Interviewer: What is the target, and where does the binder sit?

Designer: It is a cytoplasmic protein from Pseudomonadota, possibly a single domain of it. A nanobody is modelled against its N-terminal segment and neighbouring helices.

Interviewer: The target sequence is: MNPDILEKLVTMKMPFGKHAGRALADLPGNYLAWFAREGFPKSELGQLLELMHTLDHNGLRGLLAPIQKAHGMTSRLREND

The starting nanobody is: DVQLVESGGGLVHPGGSLRLSCAASGRTSSINVTGWFRQAPGKDREFVAAILWVVDFSYYADSVQGRFTISRDNDKNSVYLQMNSLKPEDTAVYYCAALLSWMLSTDESGYDYWGRGTQVTVSS

In silico complex, binder last:
């Protein structure tokens, strides 16, 4: 069973680079913009980074808030788990 | 309610192309995600591609990335799947599905409405 793509933005961690270990949904906009200029990887990670960039560029990061709350991914909600 | 009708399936030789259409009717302004799934004989239904309407973002299964393109036409309430470089393993019944929330999903259980399917056969 494949997980929800938006859910993967919240749960998957960046596997390399300056922001390794951060959830994809928490990556800075300028970091995502660098990928947009240089090219996203040809992989699932690349498609997820492109989606995250697209949401960020359109001011739609807030669409992820219900998903983050459901997984306890804010620092407060995570601590409560 | 939403009704979905697929069309454009058929028989094609390997390396060929087909374009599937998914026409929506009913409460179409409520659709936020449209996806394509496929089912080969004896196999589970599997995700192919989806489009998130709010930002025109498309997502693809690994097996079709680079060969298939999903797109939409708001004026015609339609979503298309352009299938290029077709292989015998692409043979399946292709289903259009719609989700009224903007929660893009690759899981069939997440979709609210389904079409009846259109057969695609890739054979020598």
């Amino acid at each position: 069973m494949n997980p929800d793509i938006l859910e993967k933005l919240v749960t998957m961690k960046m596997p390399f680079g300056k922001h390794a270990g951060r959830a994809l949904a928490d990556l800075p906009g300028n970091y995502l913009a660098w990928f947009a200029r240089e090219g996203f990887p040809k992989s699932e990670l690349g498609q997820l980074l492109e989606l995250m960039h697209t949401l960020d560029h359109n001011g739609l990061r807030g669409l992820l808030a219900p998903i983050q709350k459901a997984h306890g991914m804010t620092s407060r909600l995570r601590e409560n788990d | 309610d939403v009704q979905l009708v697929e069309s454009g399936g058929g028989l094609v030789h390997p390396g060929g192309s087909l374009r599937l259409s998914c026409a929506a009717s009913g409460r179409t302004s409520s659709i936020n995600v449209t996806g394509w799934f496929r089912q080969a004989p004896g196999k589970d239904r599997e995700f192919v591609a989806a489009i998130l309407w709010v930002v025109d973002f498309s997502y693809y299964a690994d097996s079709v990335q680079g060969r298939f393109t999903i797109s939409r036409d708001n004026d015609k309430n339609s979503v298309y799947l352009q299938m290029n470089s077709l292989k015998p393993e692409d043979t399946a019944v292709y289903y259009c599905a719609a989700l009224l929330s903007w929660m893009l999903s690759t899981d069939e259980s997440g979709y609210d409405y389904w079409g009846r399917g259109t057969q695609v056969t890739v054979s020598s």

How do they meet?

Designer: In the binder's CDR2, V55 rests against target T54 and N58, F57 against E50 and L51, and Y59 against I5 and Q47. In CDR3, W102 meets target L6 and L63, while L104 and T106 meet I5. Numbering is sequential along each chain, with no antibody scheme. All structures are computed, and every outcome comes from comparing predicted interfaces rather than from measurement.

Interviewer: Does the nanobody bind better with Y59W+T106Q?

Designer: No, it is predicted to bind worse. Both original residues touch target I5, and the variant has no reliable placement. A bulkier ring or a longer polar side chain may fit poorly there, but the effects can't be separated.

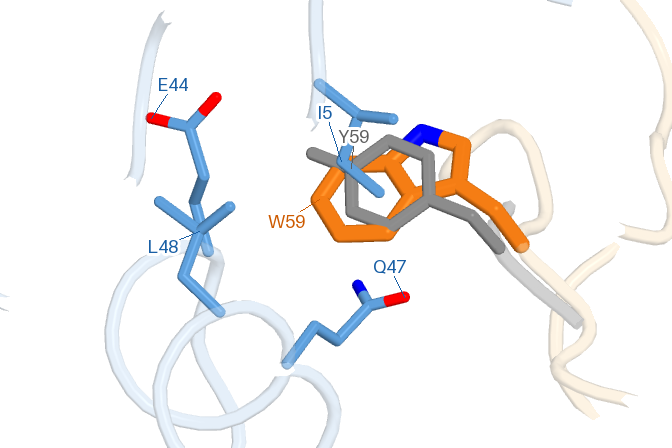
Binder Y59W near target I5, E44, Q47 and L48, with the old side chain gray, the new one orange and target residues blue. Dashes in these pictures mark polar contacts in a single prediction; the text goes by what most predictions agree on, which may be fewer bonds.

Interviewer: Would Y59R+T106I raise or lower predicted binding?

Designer: Lower it, most likely. Again no trustworthy pose emerges. Arginine puts a flexible, charged group where a ring covered target I5, though the isoleucine could also be responsible.

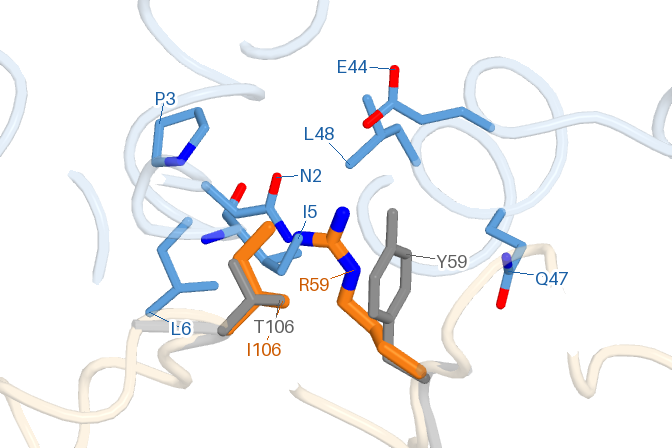
Binder Y59R+T106I, laid onto the earlier pose, near target P3, I5, E44 and Q47.

Interviewer: What does S105T do to complex formation?

Designer: It is predicted to disfavour it. This CDR3 serine only grazes target D4, yet with threonine the docking becomes uncertain. So light a contact doesn't explain the result.

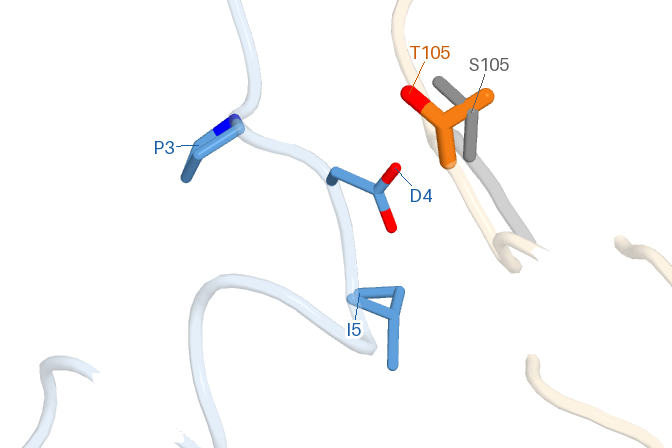
Binder S105T, laid onto the earlier pose, near target P3, D4 and I5.

Interviewer: Should we expect improvement from V54I+W102L?

Designer: Yes, improvement is expected, and this becomes the running best. In CDR2, V54 only brushed target L60, whereas the longer isoleucine nestles against L60 and L63. Binder L102 keeps the tryptophan's contact with target L63 but gives up L6, and binder D107 gains a hydrogen bond to target N2. Aliphatic side chains may fit this leucine patch better, though neither swap earns the credit alone.

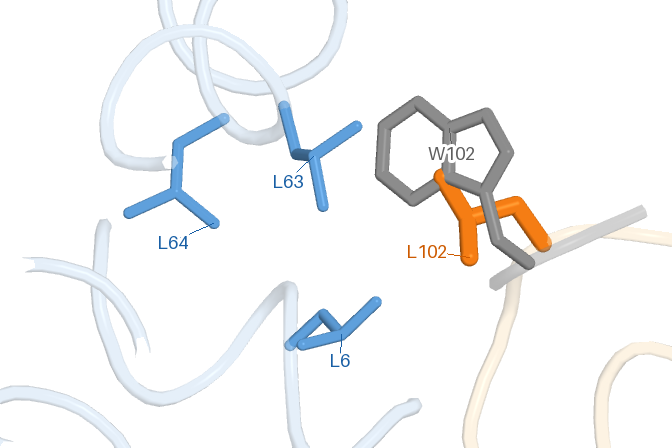
Binder W102L beside target L6, L63 and L64.

Interviewer: Does that design bind better with L52I?

Designer: No, the prediction is worse. Either CDR2 residue just skims target L51, but binder I54 loses target L63, and binder D107 loses N2. Branching nearer the backbone may shift the loops.

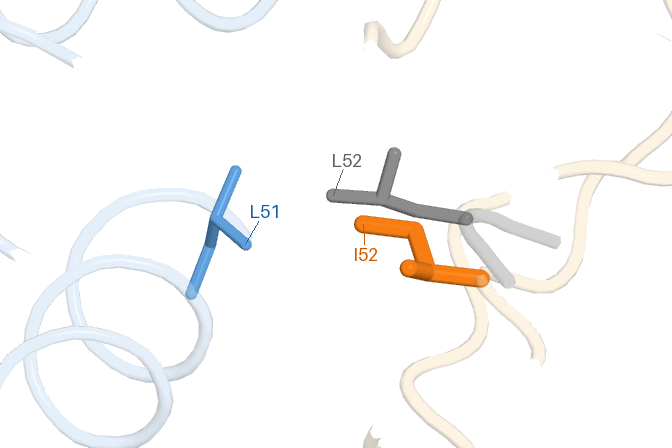
Binder L52I beside target L51.

Interviewer: Would S58A+M103L raise or lower predicted binding?

Designer: Neither; it likely stays about the same, so the pair isn't kept. Position 58 in CDR2 still brushes target Q47, and 103 in CDR3 still lies against target D4. Binder I54's contact with target L63 and D107's hydrogen bond disappear without evident cost.

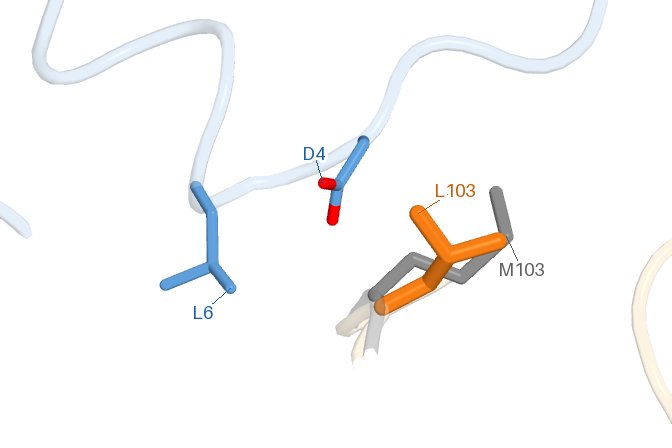
Binder M103L beside target D4 and L6.

Interviewer: How does S58T affect complex formation?

Designer: The complex is predicted to be disfavoured. Threonine, like serine, hardly reaches target Q47. The same I54 and D107 contacts vanish as in the previous round, so they don't by themselves explain the decline.

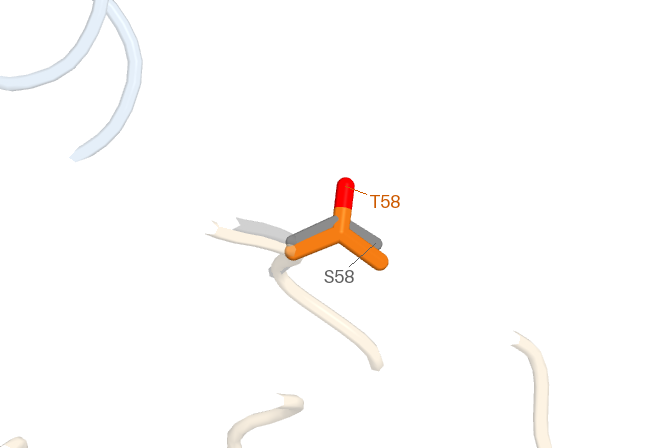
Binder S58T, with no target residue close enough to draw.

Interviewer: If we introduce D107S, should the binder improve?

Designer: Yes, it is expected to, and the swap joins the running best. The CDR3 aspartate touched and hydrogen-bonded to target N2; serine leans on P3 instead. A small, neutral residue may settle more easily beside that proline, even at the price of a hydrogen bond.

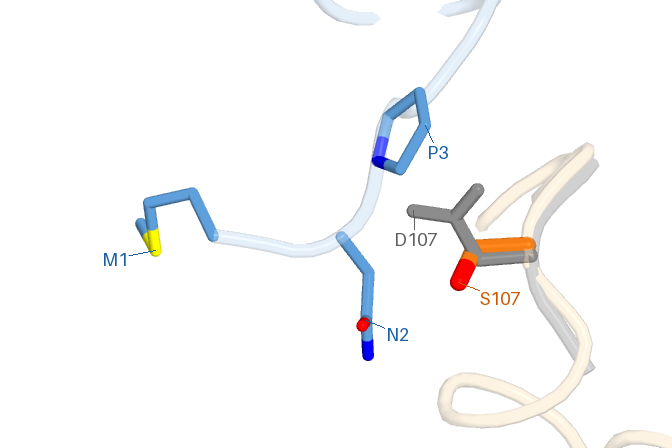
Binder D107S beside target M1, N2 and P3.

Interviewer: Is binding better with F57M?

Designer: No, it is predicted to be far worse. The ring lay across target E50 and L51, and methionine leaves no dependable pose. Although also hydrophobic, a flexible chain probably can't replace that broad, flat face against the helix.

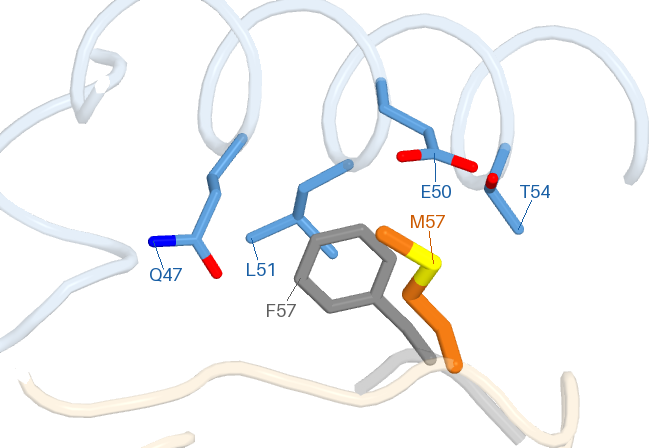
Binder F57M beside target Q47, E50, L51 and T54.

Interviewer: Would V55E+G110T be expected to raise or lower binding?

Designer: Lower it sharply, most likely. Binder V55 sat against target T54 and N58, while G110 in CDR3 had no consistent contact. The variant can't be placed reliably. Burying a charge could be costly, as could losing glycine's backbone freedom.

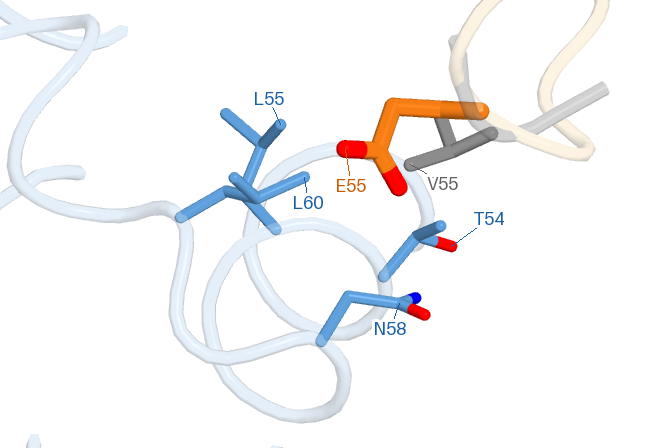
Binder V55E, laid onto the earlier pose, near target T54, L55, N58 and L60.

Interviewer: What is the outlook for complex formation with S105T+S109G?

Designer: It is predicted to be disfavoured. Position 105 moves its faint contact from target P3 to N2, and 109, further along CDR3, has no steady partner either way. Binder T106 gains a hydrogen bond to target N2 but leaves I5, possibly a poor trade for hydrophobic packing.

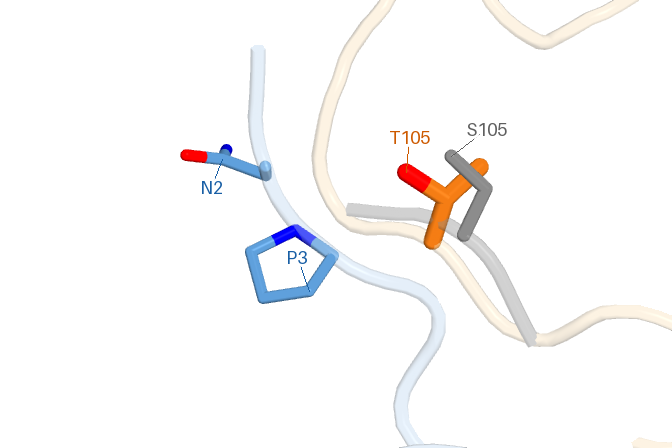
Binder S105T beside target N2 and P3.

Interviewer: Should we expect Y59A+S109G to help?

Designer: No, expect a large decline. In the running best, Y59 covers target I5 and Q47 and hydrogen-bonds to E44. Alanine has neither ring nor hydroxyl, and no convincing pose remains. That is the likelier cause, although the glycine may contribute.

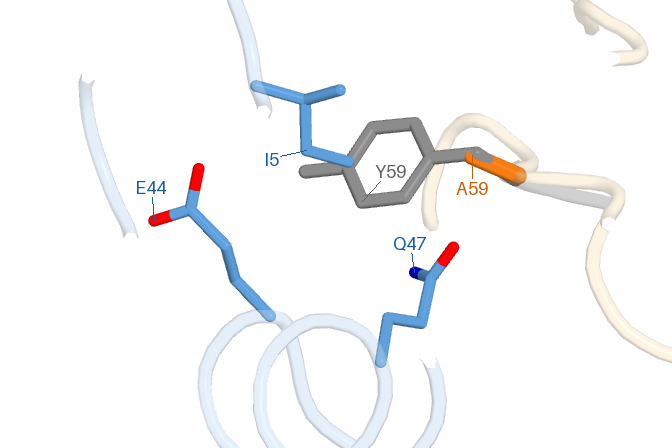
Binder Y59A beside target I5, E44 and Q47.

Interviewer: Does it bind better with M103L+L104Y?

Designer: No, far worse in the prediction, with no credible placement. Binder M103 touched target D4, while L104 pressed against I5 and made backbone hydrogen bonds to D4 and I5. Tyrosine may be too bulky for that close pairing, but this round doesn't isolate it.

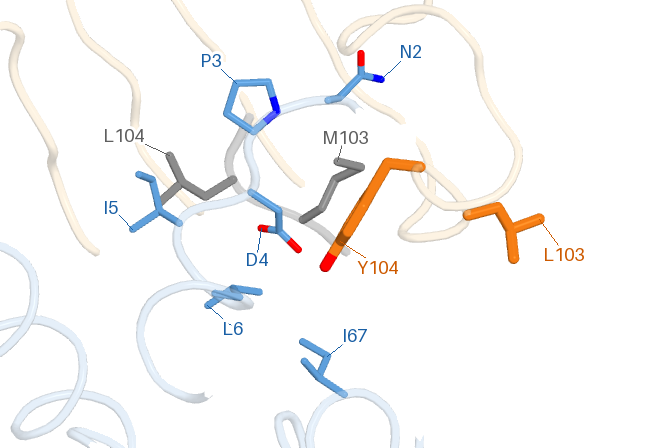
Binder M103L+L104Y, laid onto the earlier pose, near target D4, I5, L6 and I67.

Interviewer: Would N32E+W53H raise or lower predicted binding?

Designer: Raise it, most likely, and both swaps carry forward. Neither position 32 in CDR1 nor 53 in CDR2 holds a steady target contact before or after, so direct contacts don't explain the gain. An effect on loop shape is possible.

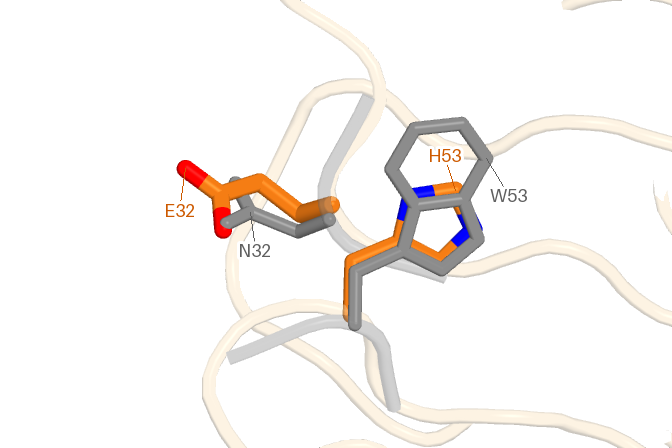
Binder N32E+W53H, with no target residue close enough to draw.

Interviewer: What happens to complex formation with S105T+S109E?

Designer: It is predicted to be less favourable. Position 105 still grazes target N2 and P3, and 109 remains without a partner. However, binder T106 loses its backbone hydrogen bond with target P3 and its contact with I5, and binder S107 comes off P3. That stretch of CDR3 seems to loosen.

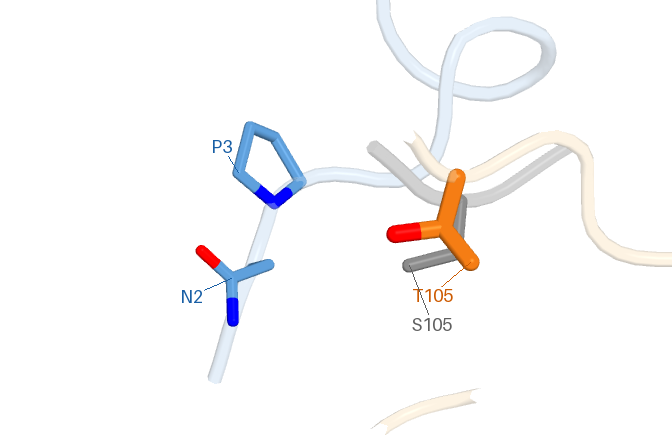
Binder S105T near target N2 and P3.

Interviewer: Should M103L alone improve the binder?

Designer: No, expect a decline. Methionine rests against target D4, which leucine now scarcely reaches. The longer, unbranched chain may suit this spot, but leucine held that contact alongside S58A in an earlier design, so context seems to matter.

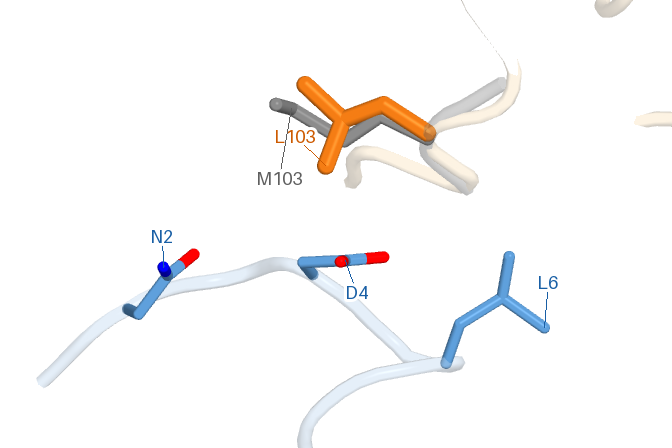
Binder M103L beside target N2, D4 and L6.

Interviewer: Does this running best bind better with S105T alone?

Designer: No, worse binding is predicted. Threonine keeps only a glancing contact with target P3, and binder T106 again loses its backbone bond to P3 and its packing against I5. With the swap isolated, a fair inference is that the extra methyl group disturbs the neighbouring backbone.

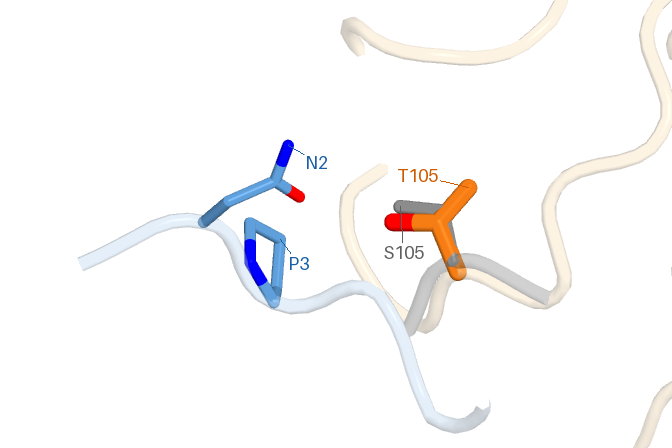
Binder S105T with target N2 and P3.

Interviewer: Would L100R+S105T raise or lower predicted binding?

Designer: Lower it, most likely. Position 100 in CDR3 makes no lasting contact as either residue. The same T106 contacts go, and framework Q65 stops resting on target Q47. This resembles S105T alone, leaving arginine's part unclear.

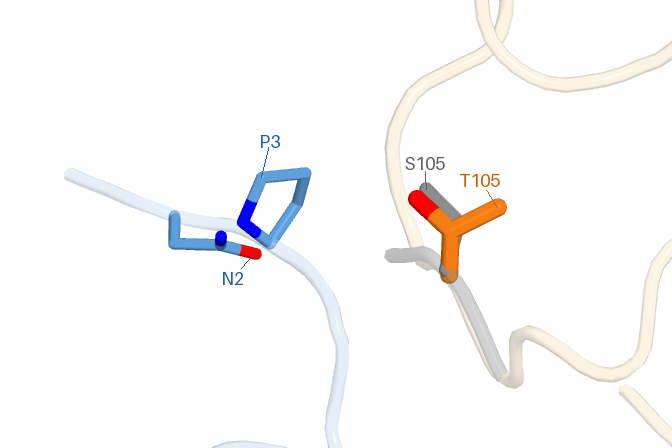
Binder S105T next to target N2 and P3.

Interviewer: Which design comes out best overall?

Designer: The one carrying N32E+W53H+V54I+W102L+D107S. It is predicted to be far better than the start, with moderate confidence in its interface.

Its sequence is: DVQLVESGGGLVHPGGSLRLSCAASGRTSSIEVTGWFRQAPGKDREFVAAILHIVDFSYYADSVQGRFTISRDNDKNSVYLQMNSLKPEDTAVYYCAALLSLMLSTSESGYDYWGRGTQVTVSS

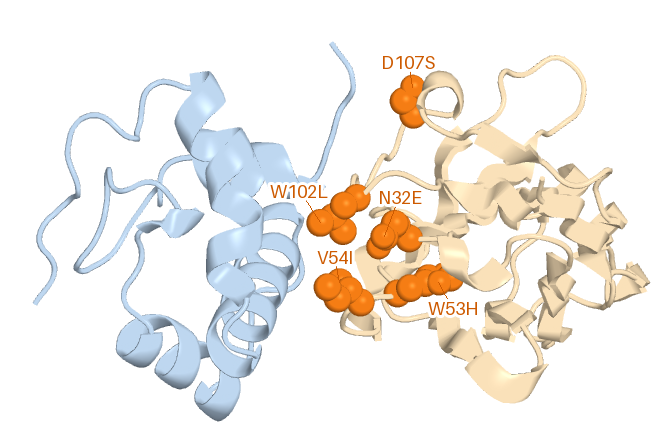
The whole final complex, with the target pale blue, the binder pale orange and side chains that differ from the start as orange spheres.

Interviewer: So what does this target want from a binder?

Designer: Along the helices, the predictions favour a largely hydrophobic CDR2 face: I54 against target L60, V55 against T54 and N58, the F57 ring over E50 and L51, and the Y59 ring over I5 and Q47. Framework Y60 adds a backbone hydrogen bond to target Q47, which binder Q65 also touches.

In CDR3, they favour aliphatic L102 against target L6 and L63, and a loop that closely follows the target's N-terminus. There, binder M103 meets target D4, L104 and T106 combine backbone hydrogen bonds with packing on I5, and a small, neutral S107 sits by P3. Away from the contacts, they favour binder E32 and H53 as a pair.

They argue against replacing the binder's ring at 57, against beta-branched residues at 52, 58 and 105, and against leucine alone at 103. Replacing Y59, charging position 55 and enlarging L104 also look unfavourable, though that evidence comes only from paired swaps.